Mutating a nanobody against ribosomal protein uL29

The target is large ribosomal subunit protein uL29 from Pseudomonadota: MMKIEDLKKKTDSELKDLLLQNKREKLNLRIQKVNGQLESPAQVRKARKLVARIKTLMHQKHQEAKV

The starting nanobody, numbered sequentially along its chain, is: QVQLVESGGGPVEAGGSLRLSCAASGRTFSLIKMAWFRQAPGKEREFLSVLIAIIDSTSIADSVKGRFTMSRDPAKITVYLQMNGLKPEDTAVYYCAADSRLGLFRYSSPELYDDWGQGTQVTVSS

Predicted complex (target, then binder):
């Protein structure tokens, strides 16, 4: 299964695609108005931390590419 | 392309316990979610539990919370469903499912999973 360490090995393009997948799922939840399929508050917090980590990695890789 | 194989189903008396296993093979390194579902006769597939390893999270459906527990083997791509206090209404085909998309906010609908096992029958007698 994918681990946090595996994110560090991904390219900027791959990380962008991961964020896009998650954004689509979040949008689909709003559009579909899915009742009884709510995320737990603890899991939402963990998911937000992962998204922030991916964005940080993309920023770091972008800075490295400028060298 | 992940292959999933469920095992550990069978007949059990009410009040009994079973532990289901799902072994994953193939492109397992890209997996984001592994989940358990069940389908009783004449009903739609019901979400039971999900594991999202990258955020160190498991979730159990309210209908089975306190009786069912999901776990994993850290050395293998294998997940378990420990089922205690089984009732006749738990009679169903139990499915393992897996997905590689980063969708952390939706995990309880069957259409969210690309890879499915063939299922294992659990039959709980009175």
């Amino acid at each position: 299964m994918m681990k946090i360490e595996d994110l560090k090995k991904k390219t900027d393009s791959e990380l962008k695609d991961l964020l896009l997948q998650n954004k689509r799922e979040k949008l689909n939840l709003r559009i579909q108005k899915v009742n009884g399929q709510l995320e737990s508050p603890a899991q939402v917090r963990k998911a937000r931390k992962l998204v922030a980590r991916i964005k940080t990695l993309m920023h770091q890789k972008h800075q490295e590419a400028k060298v | 392309q992940v292959q999933l194989v469920e095992s550990g189903g069978g007949p059990v008396e009410a009040g009994g316990s079973l532990r289901l296993s799902c072994a994953a093979s193939g492109r397992t390194f890209s997996l984001i979610k592994m989940a358990w579902f069940r389908q009783a006769p004449g009903k739609e597939r019901e979400f039971l539990s999900v594991l999202i390893a990258i955020i160190d999270s498991t979730s159990i459906a309210d209908s089975v919370k306190g009786r069912f527990t999901m776990s994993r083997d850290p050395a293998k791509i294998t997940v378990y469903l420990q089922m205690n206090g089984l009732k006749p209404e738990d009679t169903a085909v139990y499915y393992c499912a897996a997905d590689s998309r980063l969708g952390l906010f939706r995990y309880s609908s069957p259409e969210l999973y690309d890879d499915w096992g063939q299922g294992t029958q659990v039959t709980v007698s009175s």

The binding verdicts here come from assessing predicted structures, so structures and outcomes alike are computed rather than measured.

1. Is I32L+I55Y affinity-enhancing, affinity-reducing or neutral? It is predicted to reduce affinity, so the starting design remains the reference, the best design so far. In that design, I32 in CDR1 rests against target M2, and I55 in CDR2 lies against target K46 and L50. The variant cannot be placed reliably on the target. A tyrosine ring may be too bulky at position 55, but the effects of the two mutations cannot be separated.

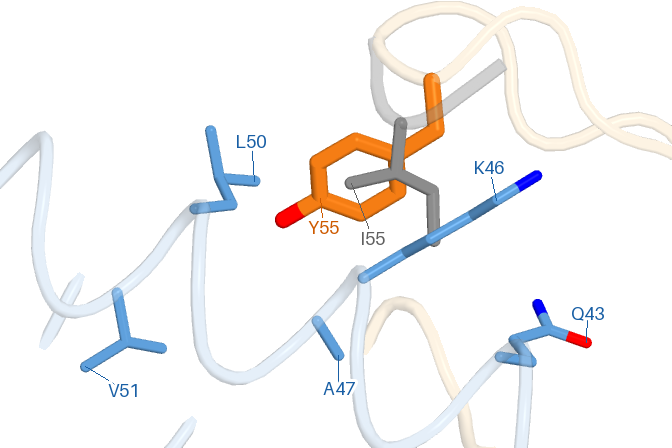
I55Y is laid onto the earlier design's pose near target Q43, K46, A47, L50 and V51, with the old side chain gray, the new one orange and target residues blue. These views use one predicted model apiece and draw its polar contacts as dashes; the text counts only contacts that most of the models share.

2. Is there any binding benefit from I55D? Yes, a predicted benefit, and this variant becomes the reference. The aspartate still touches target L50 but gives up isoleucine's contact with target K46. Nearby, binder D56 gains a salt bridge to target K3, and the backbones of binder A53 and I54 gain hydrogen bonds to target K3 and M2, respectively. I54 also loses its packing against target M2, K3 and L7. The benefit may therefore come from CDR2 settling into better polar pairings, since D55 forms no salt bridge itself.

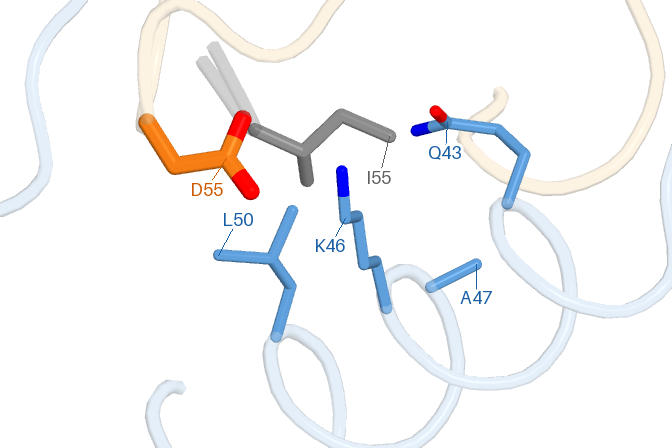
I55D is shown with target Q43, K46, A47 and L50.

3. Is L51R a gain or a loss for binding? Seemingly a large loss, by the prediction. L51 in CDR2 sits against target M1, whereas the arginine variant has no dependable pose. Leucine suits methionine's nonpolar side chain, and a larger, more polar replacement probably disrupts that fit.

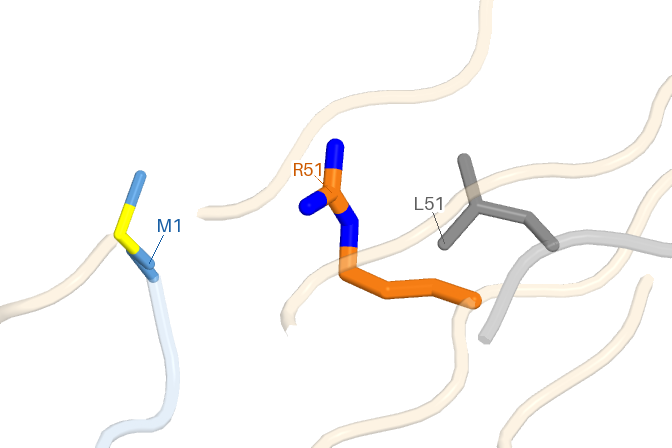
L51R is shown with target M1.

4. Assuming the S57R variant were built, would it beat the reference? Probably not; it is predicted to fall far short. S57 in CDR2 hydrogen-bonds to target Q43 and lies against target K46. With arginine, no convincing complex emerges. The site may have room only for a small side chain, and a positive charge beside the target's lysine could add repulsion.

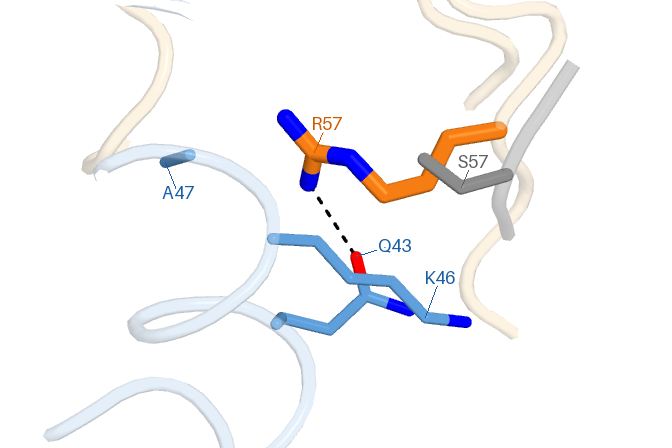
S57R is shown with target Q43, K46 and A47.

5. How would you classify the effect of Y107N on affinity? As strongly affinity-reducing in the prediction. Y107 in CDR3 lies against target E39 and Q43, hydrogen-bonds to the backbone of target S40, and uses its own backbone to bond to E39. The variant's placement is uncertain. Asparagine can form hydrogen bonds too, but it probably lacks the reach and broad surface of the tyrosine.

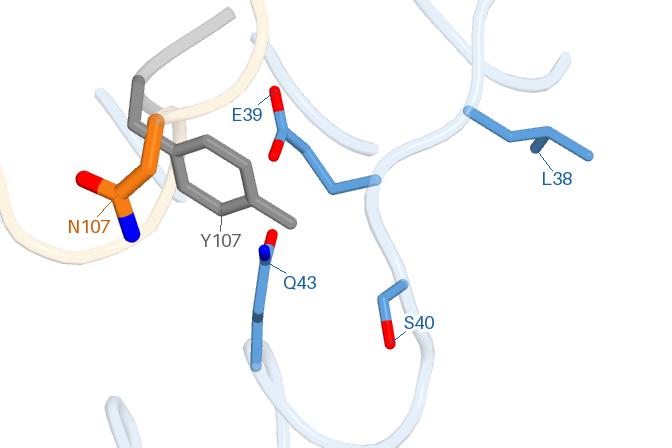
Y107N is shown with target L38, E39, S40 and Q43.

6. Does F105H+Y107N bring any binding benefit? None; it is a large predicted liability. F105 in CDR3 nestles among target N22, E25, K26 and L29 on one helical stretch and V44, A47, R48 and V51 on another. Histidine is more polar there, while asparagine removes the binder's ring beside target E39 and Q43, and no reliable pose results. Y107N is already very costly alone, so this trial cannot show what histidine contributes.

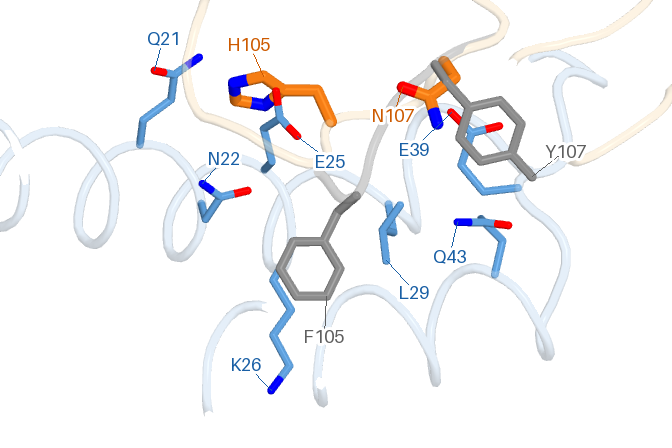
F105H+Y107N is laid onto the earlier design's pose near target Q21, N22, E25, K26, L29, E39 and Q43.

7. Would you call T28S+F105L a gain or a loss? Seemingly a heavy loss in modelled binding, with no settled pose. T28 in CDR1 meets target M1 through a hydrogen bond between backbones, which serine could in principle keep. Suspicion thus falls on F105L: leucine is hydrophobic but may not fill the ring's space between the target helices. The paired mutations leave that unproven.

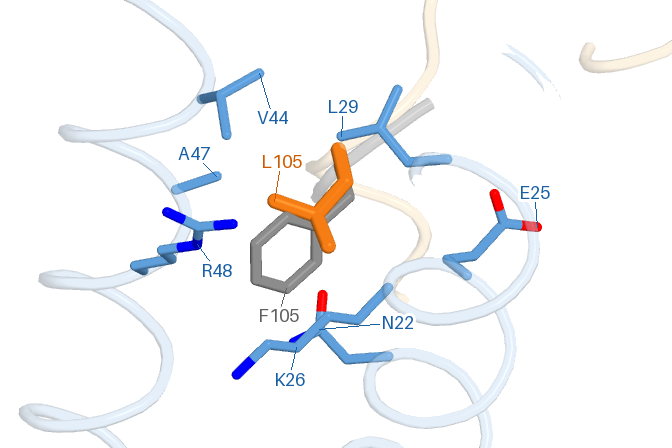
F105L is shown with target N22, E25, K26, L29, V44, A47 and R48.

8. If the R101H variant were made, would it outdo the reference? Probably not; the two are predicted to be about even, and R101 stays. Either residue at this CDR3 position hydrogen-bonds to target Q21 through its backbone. That contact needs no particular side chain, which plausibly explains the tolerance.

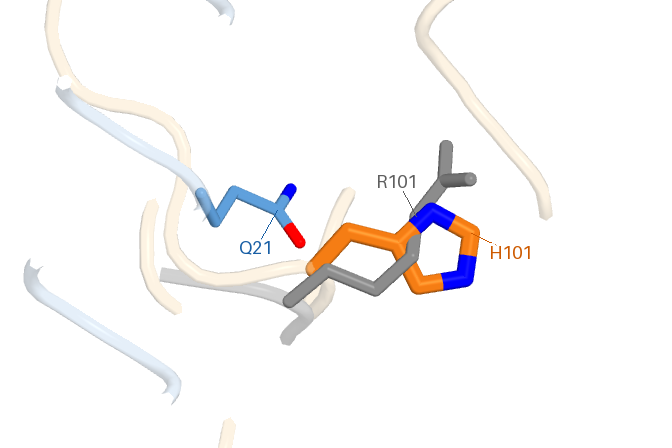
R101H is shown with target Q21.

9. Does F105R enhance affinity, reduce it or leave it unchanged? It is predicted to reduce it sharply, and the variant finds no trustworthy pose. The binder's phenylalanine touches nonpolar target residues such as L29, A47 and V51. Arginine would bring a charge into that patch, close to the positive target K26 and R48, so both the lost ring and repulsion may matter.

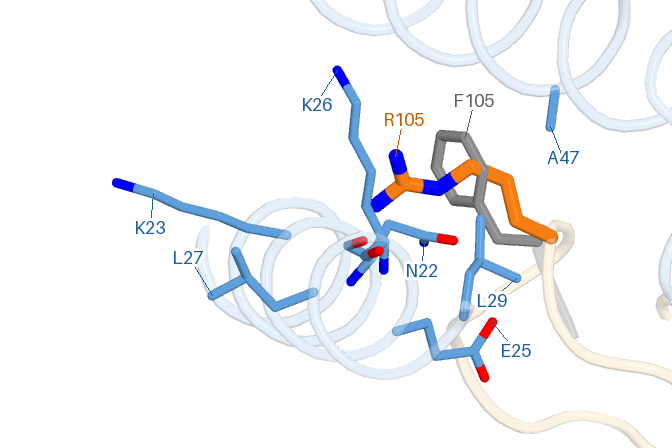
F105R is laid onto the earlier design's pose near target N22, K23, E25, K26, L27, L29 and A47.

10. Any binding benefit from G103Y? None; the prediction makes it a serious liability. G103 in CDR3 only grazes target Q21, N22 and E25, and the variant cannot be positioned with confidence. Such light contacts do not explain the loss. Glycine may permit a loop shape, or a close approach to the helix, that a large side chain prevents.

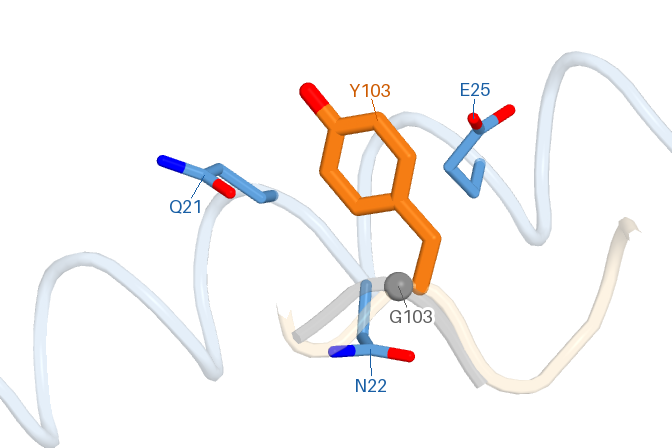
G103Y is shown with target Q21, N22 and E25.

11. In your view, is F29R+I54L a gain or a loss? Seemingly a gain in predicted binding, and both mutations join the reference. In CDR1, F29 only brushes target M1 and M2, whereas R29 forms a salt bridge with target D6 and a backbone hydrogen bond with M2. In CDR2, I54 touches target I4 and L50 and bonds to the M2 backbone. L54 lacks that bond but packs more widely, against target M2, K3, I4, L7 and L50. Charge pairing and leucine's different branching could both help, and neither can be credited alone.

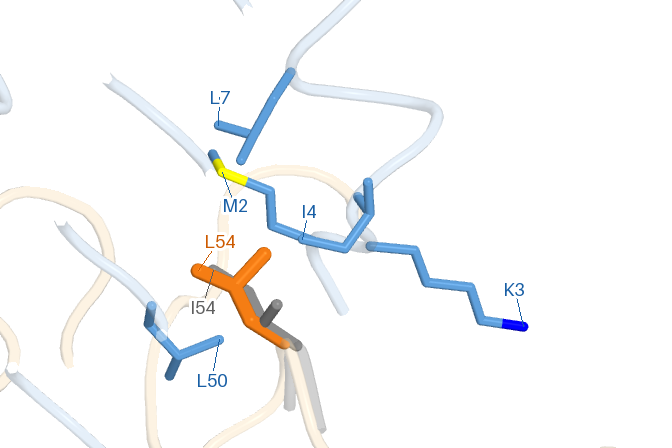
I54L is shown with target M2, K3, I4, L7 and L50.

12. Supposing the L102Q variant were built, would it bind better than the reference? Most likely yes, according to the prediction, and it becomes the new reference. L102 in CDR3 hardly reaches target Q21, while Q102 makes a backbone hydrogen bond to it. Elsewhere, binder framework residue F47 gains contact with target L38, and binder S59 gains a hydrogen bond to target Q43. Binder I32 loses contact with target M2, and binder L104 loses a backbone hydrogen bond to target E25. Glutamine may suit these polar surroundings better, although the scattered changes suggest a small shift of the whole binder.

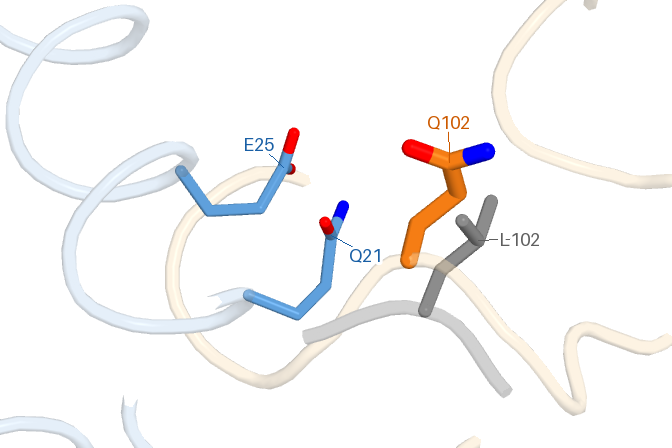
L102Q is shown with target Q21 and E25.

13. Should F105D+Y107Q be classed as enhancing, reducing or neutral for affinity? As greatly reducing, in the computed comparison. The mutations remove one CDR3 ring from between the target helices and another from beside target E39 and Q43, leaving no credible pose. Smaller polar side chains probably cannot replace that packing, though each mutation's share is unknown.

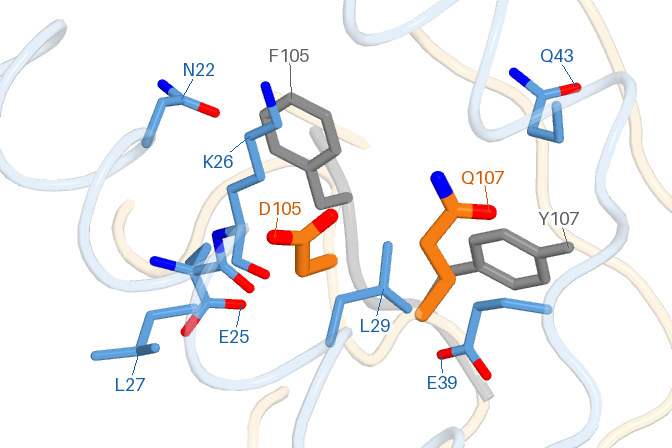
F105D+Y107Q is laid onto the earlier design's pose near target N22, E25, K26, L27, L29, E39 and Q43.

14. Does binding benefit from S59I+G103E? No, the pair is a major predicted liability, and the complex is poorly defined. Isoleucine lacks the hydroxyl with which S59 in CDR2 bonds to target Q43. Glutamate adds bulk and charge where binder G103 just skims target N22. The result fits a need for glycine, as trial 10 suggests, but either mutation could be responsible.

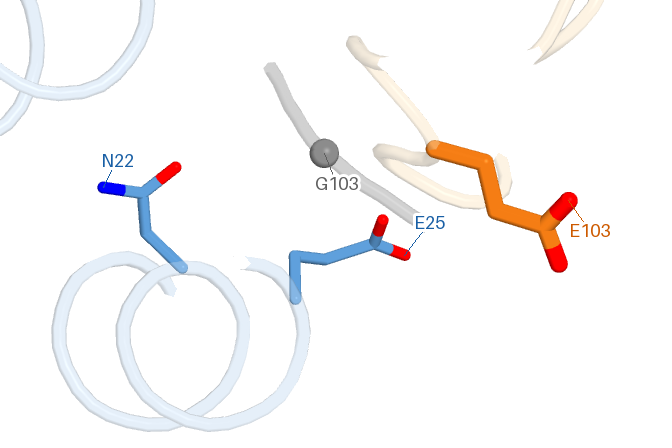
G103E is shown with target N22 and E25.

15. Does F105N amount to a gain or a loss? Seemingly a steep loss in predicted binding, without a reliable pose. Asparagine is uncharged, so an unwelcome charge cannot account for every loss at this position. More likely, the surface around target L29, A47 and V51 needs a large nonpolar partner.

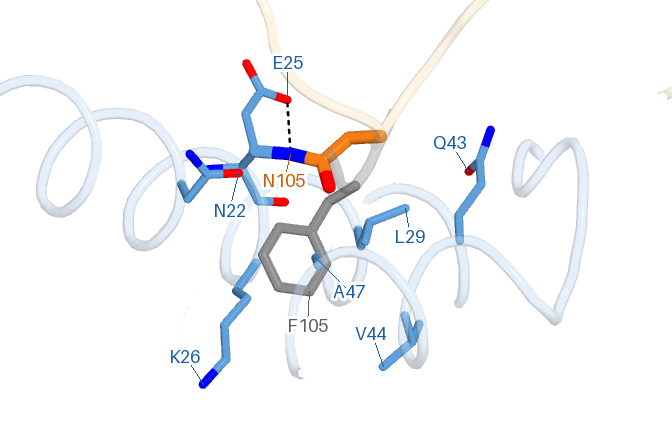
F105N is shown with target N22, E25, K26, L29, Q43, V44 and A47.

16. Were the L51Y+S57Y variant built, would it beat the reference? Probably not; it is expected to fall far behind. Binder L51 touches target M1, while binder S57 bonds to target Q43 and rests on target K46. With tyrosines at both positions, the binding arrangement is unresolved. Both also fare badly with arginine, which suggests crowding, though this trial isolates neither.

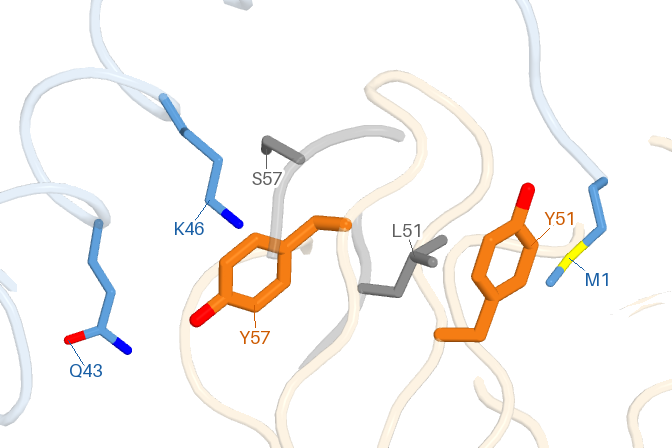
L51Y+S57Y is shown with target M1, Q43 and K46.

The best design overall comes from trial 12 and carries F29R+I54L+I55D+L102Q. It is predicted to bind far better than the start, with moderate confidence in its modelled interface.

Its sequence is: QVQLVESGGGPVEAGGSLRLSCAASGRTRSLIKMAWFRQAPGKEREFLSVLIALDDSTSIADSVKGRFTMSRDPAKITVYLQMNGLKPEDTAVYYCAADSRQGLFRYSSPELYDDWGQGTQVTVSS

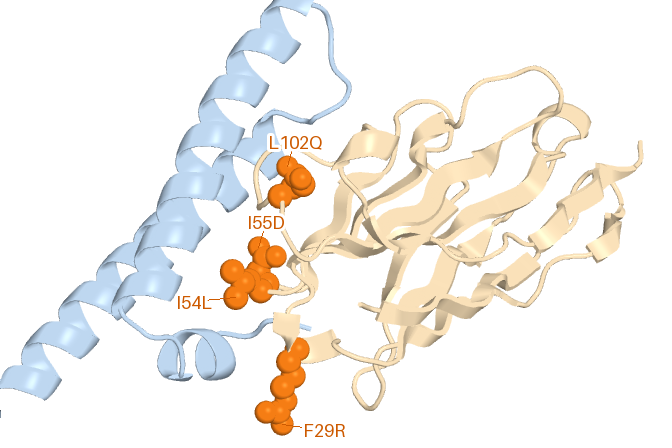
The whole final complex shows the target in pale blue and the binder in pale orange, with side chains that differ from the start as orange spheres.

Along the target's helices, the predictions favor aromatic side chains in CDR3: F105 between the helices and Y107 beside target E39 and Q43. Binder L104 adds nonpolar contact with target A47 and L50, and binder R106 pairs with target E25, although neither is tested by mutation. Glutamine is preferred over leucine at binder position 102, and position 101 accepts arginine or histidine.

At the target's N-terminus, the predictions favor backbone hydrogen bonds from CDR1 and compact hydrophobic side chains in CDR2, with binder L51 against target M1. Binder R29 and L54 are favored as a pair, though the salt bridge to target D6 is not among the final model's contacts. The rest of the CDR2 surface does best with small polar or acidic residues: D55 beside target L50, D56 pairing with target K3, and S57 and S59 bonding to target Q43.

The predictions argue against giving up either CDR3 ring, placing arginine or similarly bulky side chains at binder positions 51 and 57, and replacing binder G103 with a large residue.